# Fitting a minibinder to a DUF1844 protein

The surface covered by this binder had two parts: a helical face with exposed methionine, leucine and isoleucine side chains, and a neighbouring loop containing proline and asparagines. It belonged to a DUF1844 domain-containing protein from an unclassified Candidatus Omnitrophota bacterium.

Target sequence: MDLHDKMGNTRSELEPNFSIFLTSLGMQAMIFLGEMPNPVNNETKLELARAKYMIDSIAMIRDKAKGNLSAEEQKLIDDILYGLRLKYAEKNK

Starting binder, 81 residues: SSERIRELIRTIREQIEDVREKYGDSSATRIAVLGLLILIEMLEELAEDEDLSEEEVDRRVDGIKNTADYLVRMLEEAFNQ

Co-folded model of the target and the binder:
């Protein structure tokens, strides 16, 4: 499991669920966008290529999960992508 | 230290209760709450790490606190539109 390792480790006794997984990816993208401080070291740095990779990964996940998401899950991933793409456009002028 | 970690966990739990009461079950609220829960998990893992210096723990606590404050502000801004 790689995402939580990048966040400084996780997962004592929580069961994985799709919404937590998506939100952790969204947070990583926001960190790469320089919009959110890195909670591990309290630093803010724009890494635009990494942000794009993460955003594209979330979009790929939405495409592959199409038809298999609850209404709540669908709304969550759509909202996450909308916000990330807006911030990405602001940073990628 | 351990006391700073436990105090921040308590603060974040209070933030979760407050934002749920104030903003309800909206998608923006749910995203913020999920983010805050992830930060609590990071704090719990930090509390178990006996190899870090007090300076390193303080730095991580500060980073997590700043990120929690960011999530709450982001939610507040979403409702001020």

The binder's second helix lay mainly along the helical face, and its third ran beside the loop. Each mutant was made from the best design so far, the baseline, and compared with it. All structures and binding outcomes were computed, with no experiments behind them.

## 1. Threonine 67 to leucine

One would expect this mutant to bind far more weakly than the baseline. The binder's Thr67, in the third helix, had rested against target Met36 and hydrogen-bonded to the backbone of Pro37. Leucine, bulkier and lacking a hydroxyl, left no reliable pose, perhaps because it crowded the loop.

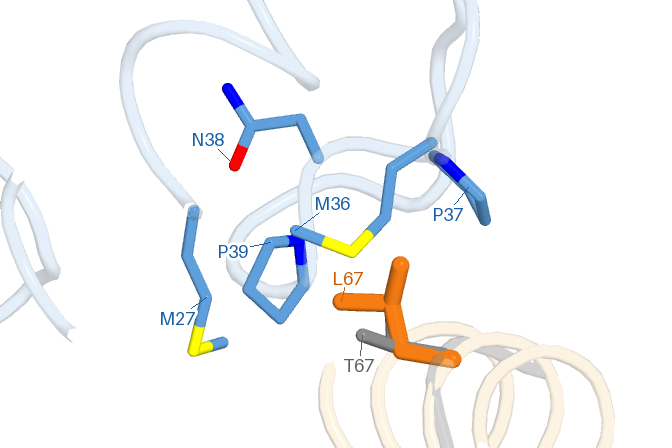
Threonine 67 (gray) to leucine (orange), overlaid on the baseline pose, with target residues including Met36 and Pro37 in blue. These views use one predicted model apiece and draw its polar contacts as dashes; the text follows the consensus of the predictions, so the two can differ.

## 2. Glutamate 45 to lysine

Set against the baseline, this mutant was predicted to bind more weakly. Glu45, in the second helix, had only grazed target Arg11, and with lysine the binder's placement became uncertain. A positive charge near that arginine may have been unwelcome.

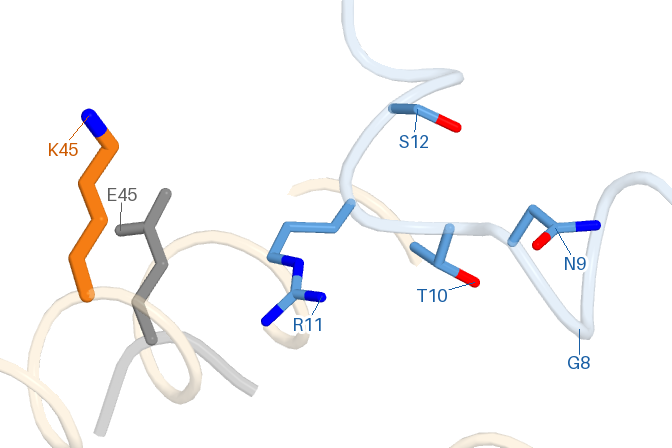
Glutamate 45 to lysine, with target Gly8 to Ser12.

## 3. Methionine 42 to arginine

Arginine here appeared detrimental to predicted binding. Met42, also in the second helix, had leaned on target Pro39, and the mutant found no dependable pose. The proline ring probably suited a nonpolar neighbour better than a charged one.

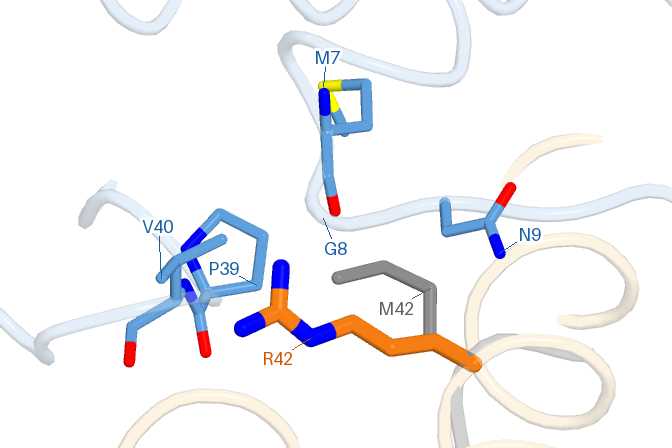
Methionine 42 to arginine, overlaid on the baseline pose, with target residues including Pro39 and Val40.

## 4. Leucine 39 to isoleucine

Against the baseline, isoleucine came out weaker in the prediction. The binder's Leu39 had brushed target Met27 and Pro39, and the mutant could not be placed with confidence. Isoleucine branches closer to the backbone, which may have fitted the second helix less well.

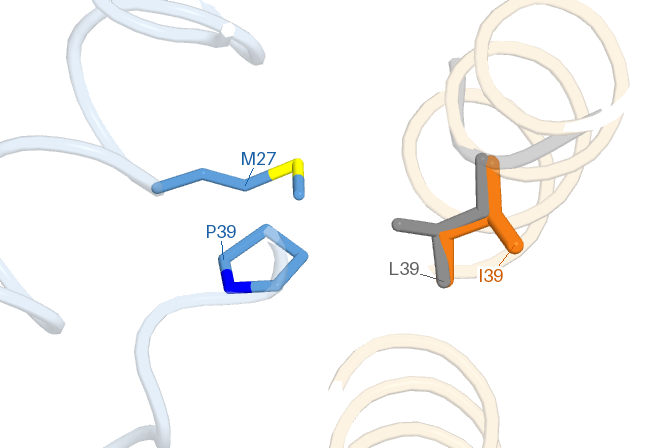
Leucine 39 to isoleucine, overlaid on the baseline pose, with target Met27 and Pro39.

## 5. Asparagine 66 to histidine

With histidine here, the binder was modelled as a looser partner. Asn66, in the third helix, had hydrogen-bonded to target Asn42, whereas the mutant had no settled pose. The larger ring may have been unable to match the amide's geometry.

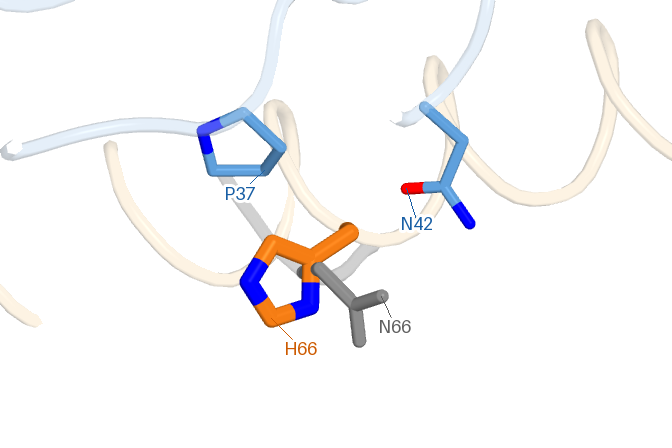
Asparagine 66 to histidine, with target Pro37 and Asn42.

## 6. Glutamate 45 to glutamine

Glutamine at this position hurt predicted binding. It kept glutamate's shape but removed the charge near target Arg11, and the pose became unreliable. Even a faint attraction may have mattered to this baseline.

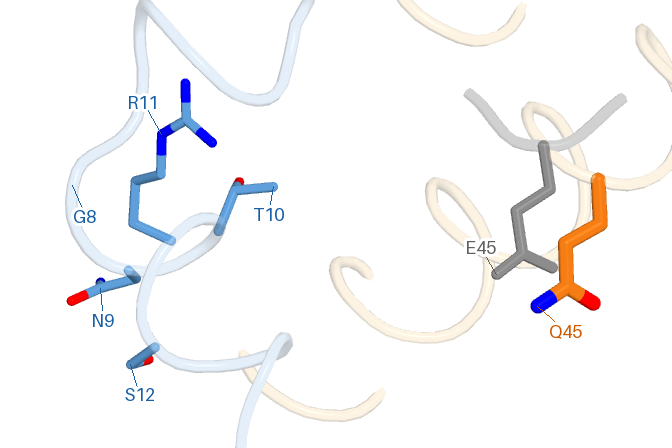
Glutamate 45 to glutamine, with target Arg11 and its neighbours.

## 7. Glutamate 45 to valine

One would expect the valine mutant to bind less tightly than the baseline. Short and nonpolar, valine offered target Arg11 no opposite charge, and no clear pose emerged. As with lysine and glutamine, losing the acid was a plausible cause.

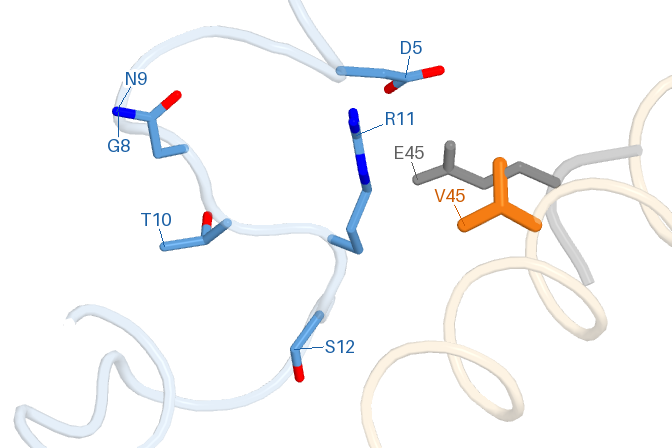
Glutamate 45 to valine, with target Asp5 and Gly8 to Ser12.

## 8. Arginine 59 to aspartate

Of mutant and baseline, the mutant was computed to be the weaker binder. Arg59, in the third helix, had just reached target Asn41. Aspartate shortened the side chain and reversed its charge, leaving the pose in doubt, though so light a contact hardly explained why.

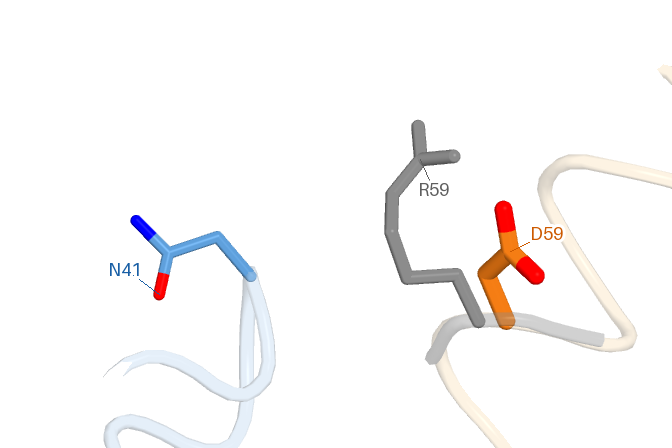
Arginine 59 to aspartate, with target Asn41.

## 9. Leucine 39 to methionine and glutamate 45 to histidine

Together, these changes appeared harmful to modelled binding. The original residues had lightly touched the target, Leu39 at Met27 and Pro39, and Glu45 at Arg11. The mutant lacked a trustworthy pose, and neither change could be singled out as the cause.

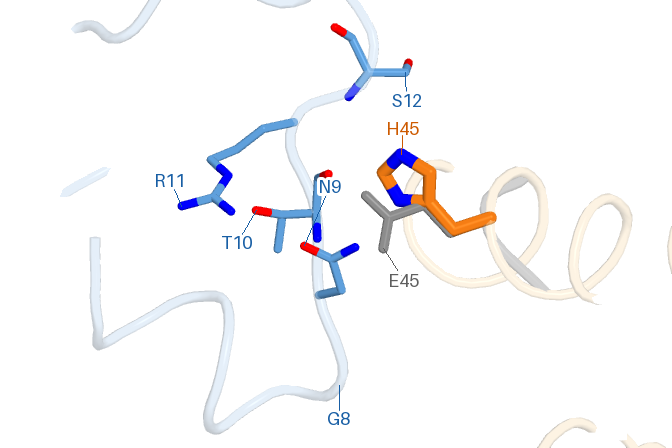
Glutamate 45 to histidine, overlaid on the baseline pose, with target Gly8 to Ser12.

## 10. Isoleucine 64 to threonine

The prediction for threonine, relative to the baseline, was weaker binding. Ile64, in the third helix, had skimmed target Pro39, and the mutant's position was unresolved. A smaller, polar side chain may have loosened the nonpolar packing there or within the binder.

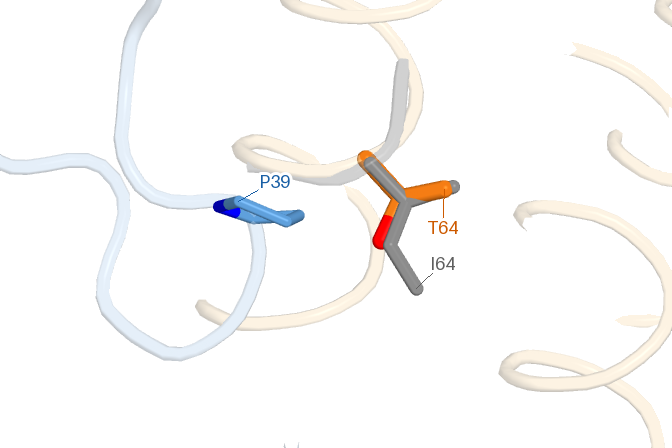
Isoleucine 64 to threonine, with target Pro39.

## 11. Aspartate 62 to asparagine

With asparagine here, the binder was expected to be a tighter partner. Asp62, in the third helix, had been in marginal contact with target Asn42, while Asn62 made no lasting contact. The change removed a negative charge, but the contacts did not explain the gain. This mutant became the baseline.

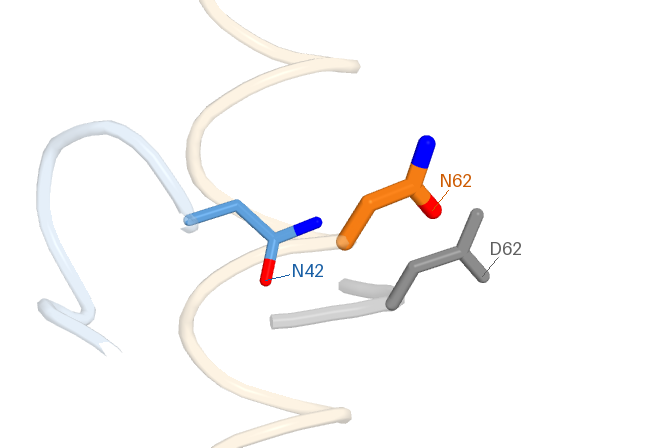
Aspartate 62 to asparagine, with target Asn42.

## 12. Leucine 34 to asparagine

Asparagine at this site greatly helped predicted binding. Leu34, in the second helix, had sat against target Ser19, Thr23 and Leu76. Asn34 instead nestled against Ile20 and Thr23 and hydrogen-bonded to the threonine.

Elsewhere, the binder's Ile38 and Leu39 lost contact with target Met27, and its Leu71 with target Met36. The new hydrogen bond may have outweighed those losses, since an amide can pair with a hydroxyl that leucine can only cover. The change was carried forward.

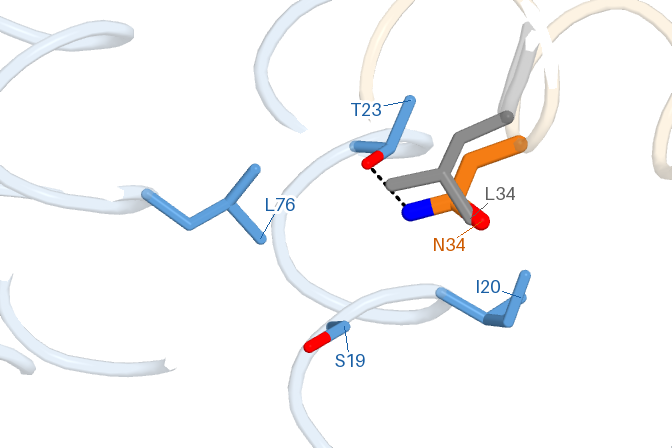
Leucine 34 to asparagine, with target Ser19, Ile20, Thr23 and Leu76.

## 13. Tyrosine 70 to valine

One would expect this mutant to bind more tightly than the baseline. Tyr70, in the third helix, had covered target Glu35, Met36 and Pro37. Valine kept only the latter two, while the binder's Leu71 regained Met36. Removing the large ring may have let the helix settle against the loop. Valine stayed in.

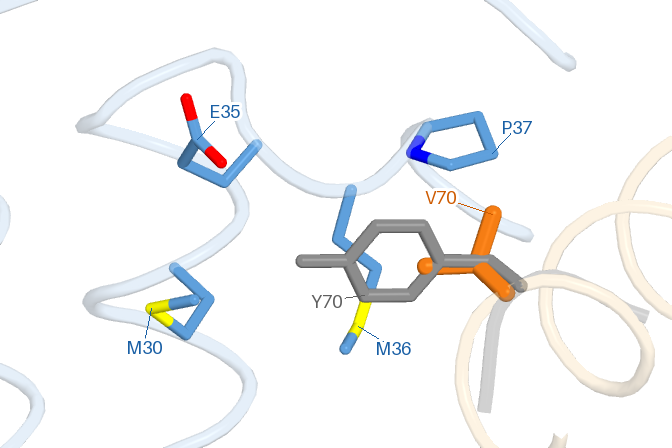
Tyrosine 70 to valine, with target Met30, Glu35, Met36 and Pro37.

## 14. Glycine 63 to leucine

Beside the baseline, this mutant was predicted to bind far more weakly. Gly63, in the third helix, had passed close to target Pro39 and Asn42. With leucine no convincing pose remained, probably because the loop left little room for a side chain.

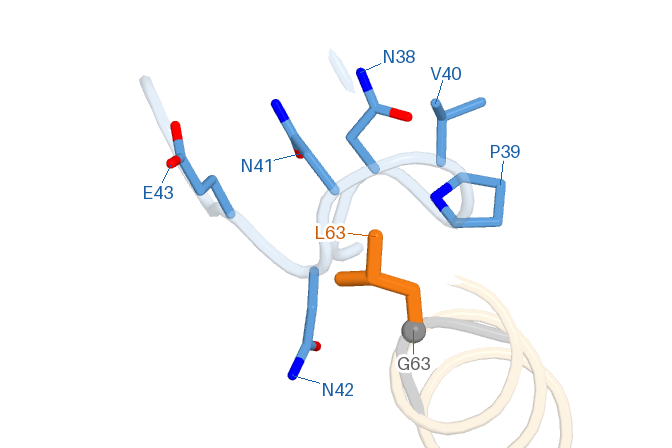
Glycine 63 to leucine, overlaid on the baseline pose, with target Asn38 to Glu43.

## 15. Glutamate 45 to glutamine

On this baseline, glutamine appeared roughly inconsequential for predicted binding. Neither Glu45 nor Gln45 held a steady target contact, although the binder's Glu44 lost its contact with target Arg11. The same change had hurt in mutant 6, so the glutamate's value seemed to depend on its being near the target. The baseline was retained.

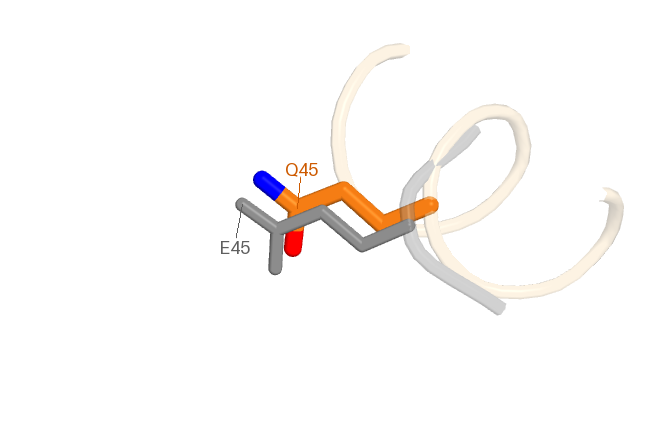
Glutamate 45 to glutamine, with no target residue close enough to be drawn.

## 16. Isoleucine 31 to methionine

Methionine and the baseline were about equivalent in computed binding. Both side chains lay against target Leu76 and Ile80 from the second helix, suggesting that this nonpolar patch accepted either shape. The binder's Asp25 came near the like-charged target Glu72, and its Glu44 lost target Arg11. Isoleucine stayed.

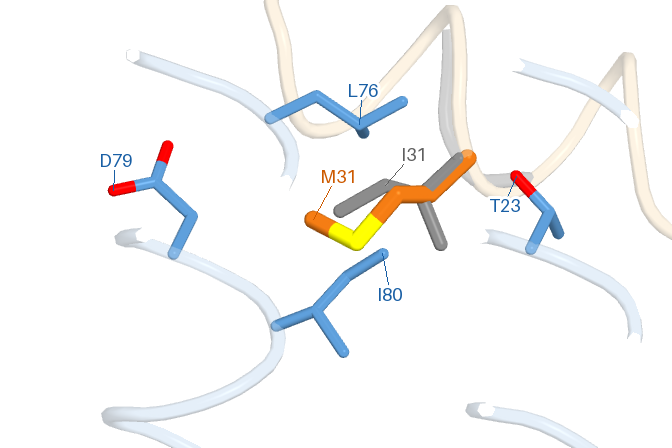
Isoleucine 31 to methionine, with target Thr23, Leu76, Asp79 and Ile80.

## 17. Arginine 60 to threonine and threonine 67 to alanine

With both third-helix changes, the binder was modelled as a tighter partner. Thr60 kept arginine's contact with target Val40 and added a hydrogen bond to its backbone. Ala67 still touched target Met36 but gave up the hydrogen bond to Pro37, and the binder's Val70 also lost Pro37.

Both changes were kept, and neither could take the credit alone. Still, alanine's acceptability suggested that leucine's trouble in mutant 1 had been bulk more than the missing hydroxyl.

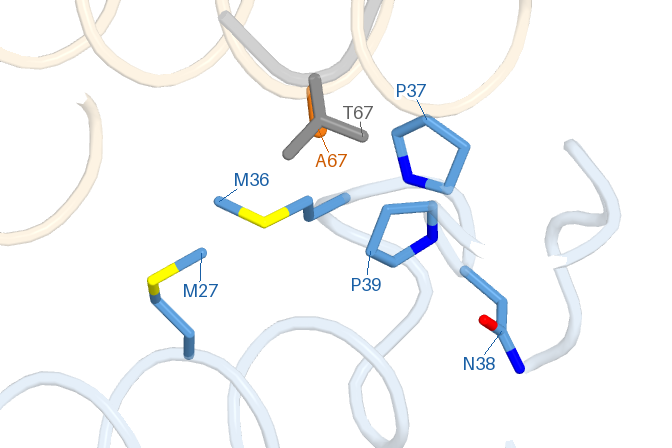
Threonine 67 to alanine, with target Met27 and Met36 to Pro39.

## What the target favoured

Mutant 17 was the best design overall, with a confident modelled interface and far better predicted binding than the start. It carried Asn34, Thr60, Asn62, Ala67 and Val70.

Final binder: SSERIRELIRTIREQIEDVREKYGDSSATRIAVNGLLILIEMLEELAEDEDLSEEEVDRTVNGIKNAADVLVRMLEEAFNQ

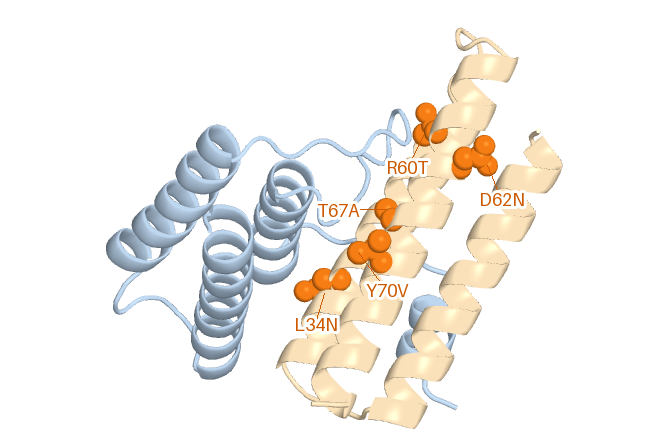
The final complex, with the target pale blue, the binder pale orange and the side chains that differ from the start as orange spheres.

On the helical face, the predictions favoured a polar anchor among nonpolar contacts. The binder's Asn34 hydrogen-bonded to target Thr23, flanked by isoleucine or methionine at 31 against target Leu76 and Ile80, and by Ile38 against target Ile20 and Met27. Binder Ser27 hydrogen-bonded to target Asp79 and Arg30 formed a salt bridge with target Glu72, though neither was varied.

Along the loop, they favoured compact binder residues: glycine at 63, alanine or threonine at 67, and valine at 70, the last two positions joining Leu71 around target Met36. Nonpolar Leu39, Met42 and Ile64 suited the area around target Pro39. Binder Thr60 and Asn66 supplied hydrogen bonds to target Val40 and Asn42, and neutral asparagine was preferred at 62.

The changes to avoid, by these predictions, were arginine at 42, isoleucine at 39, aspartate at 59, threonine at 64, histidine at 66, loss of Glu45 while it lay near target Arg11 and, above all, a bulky leucine at 63 or 67.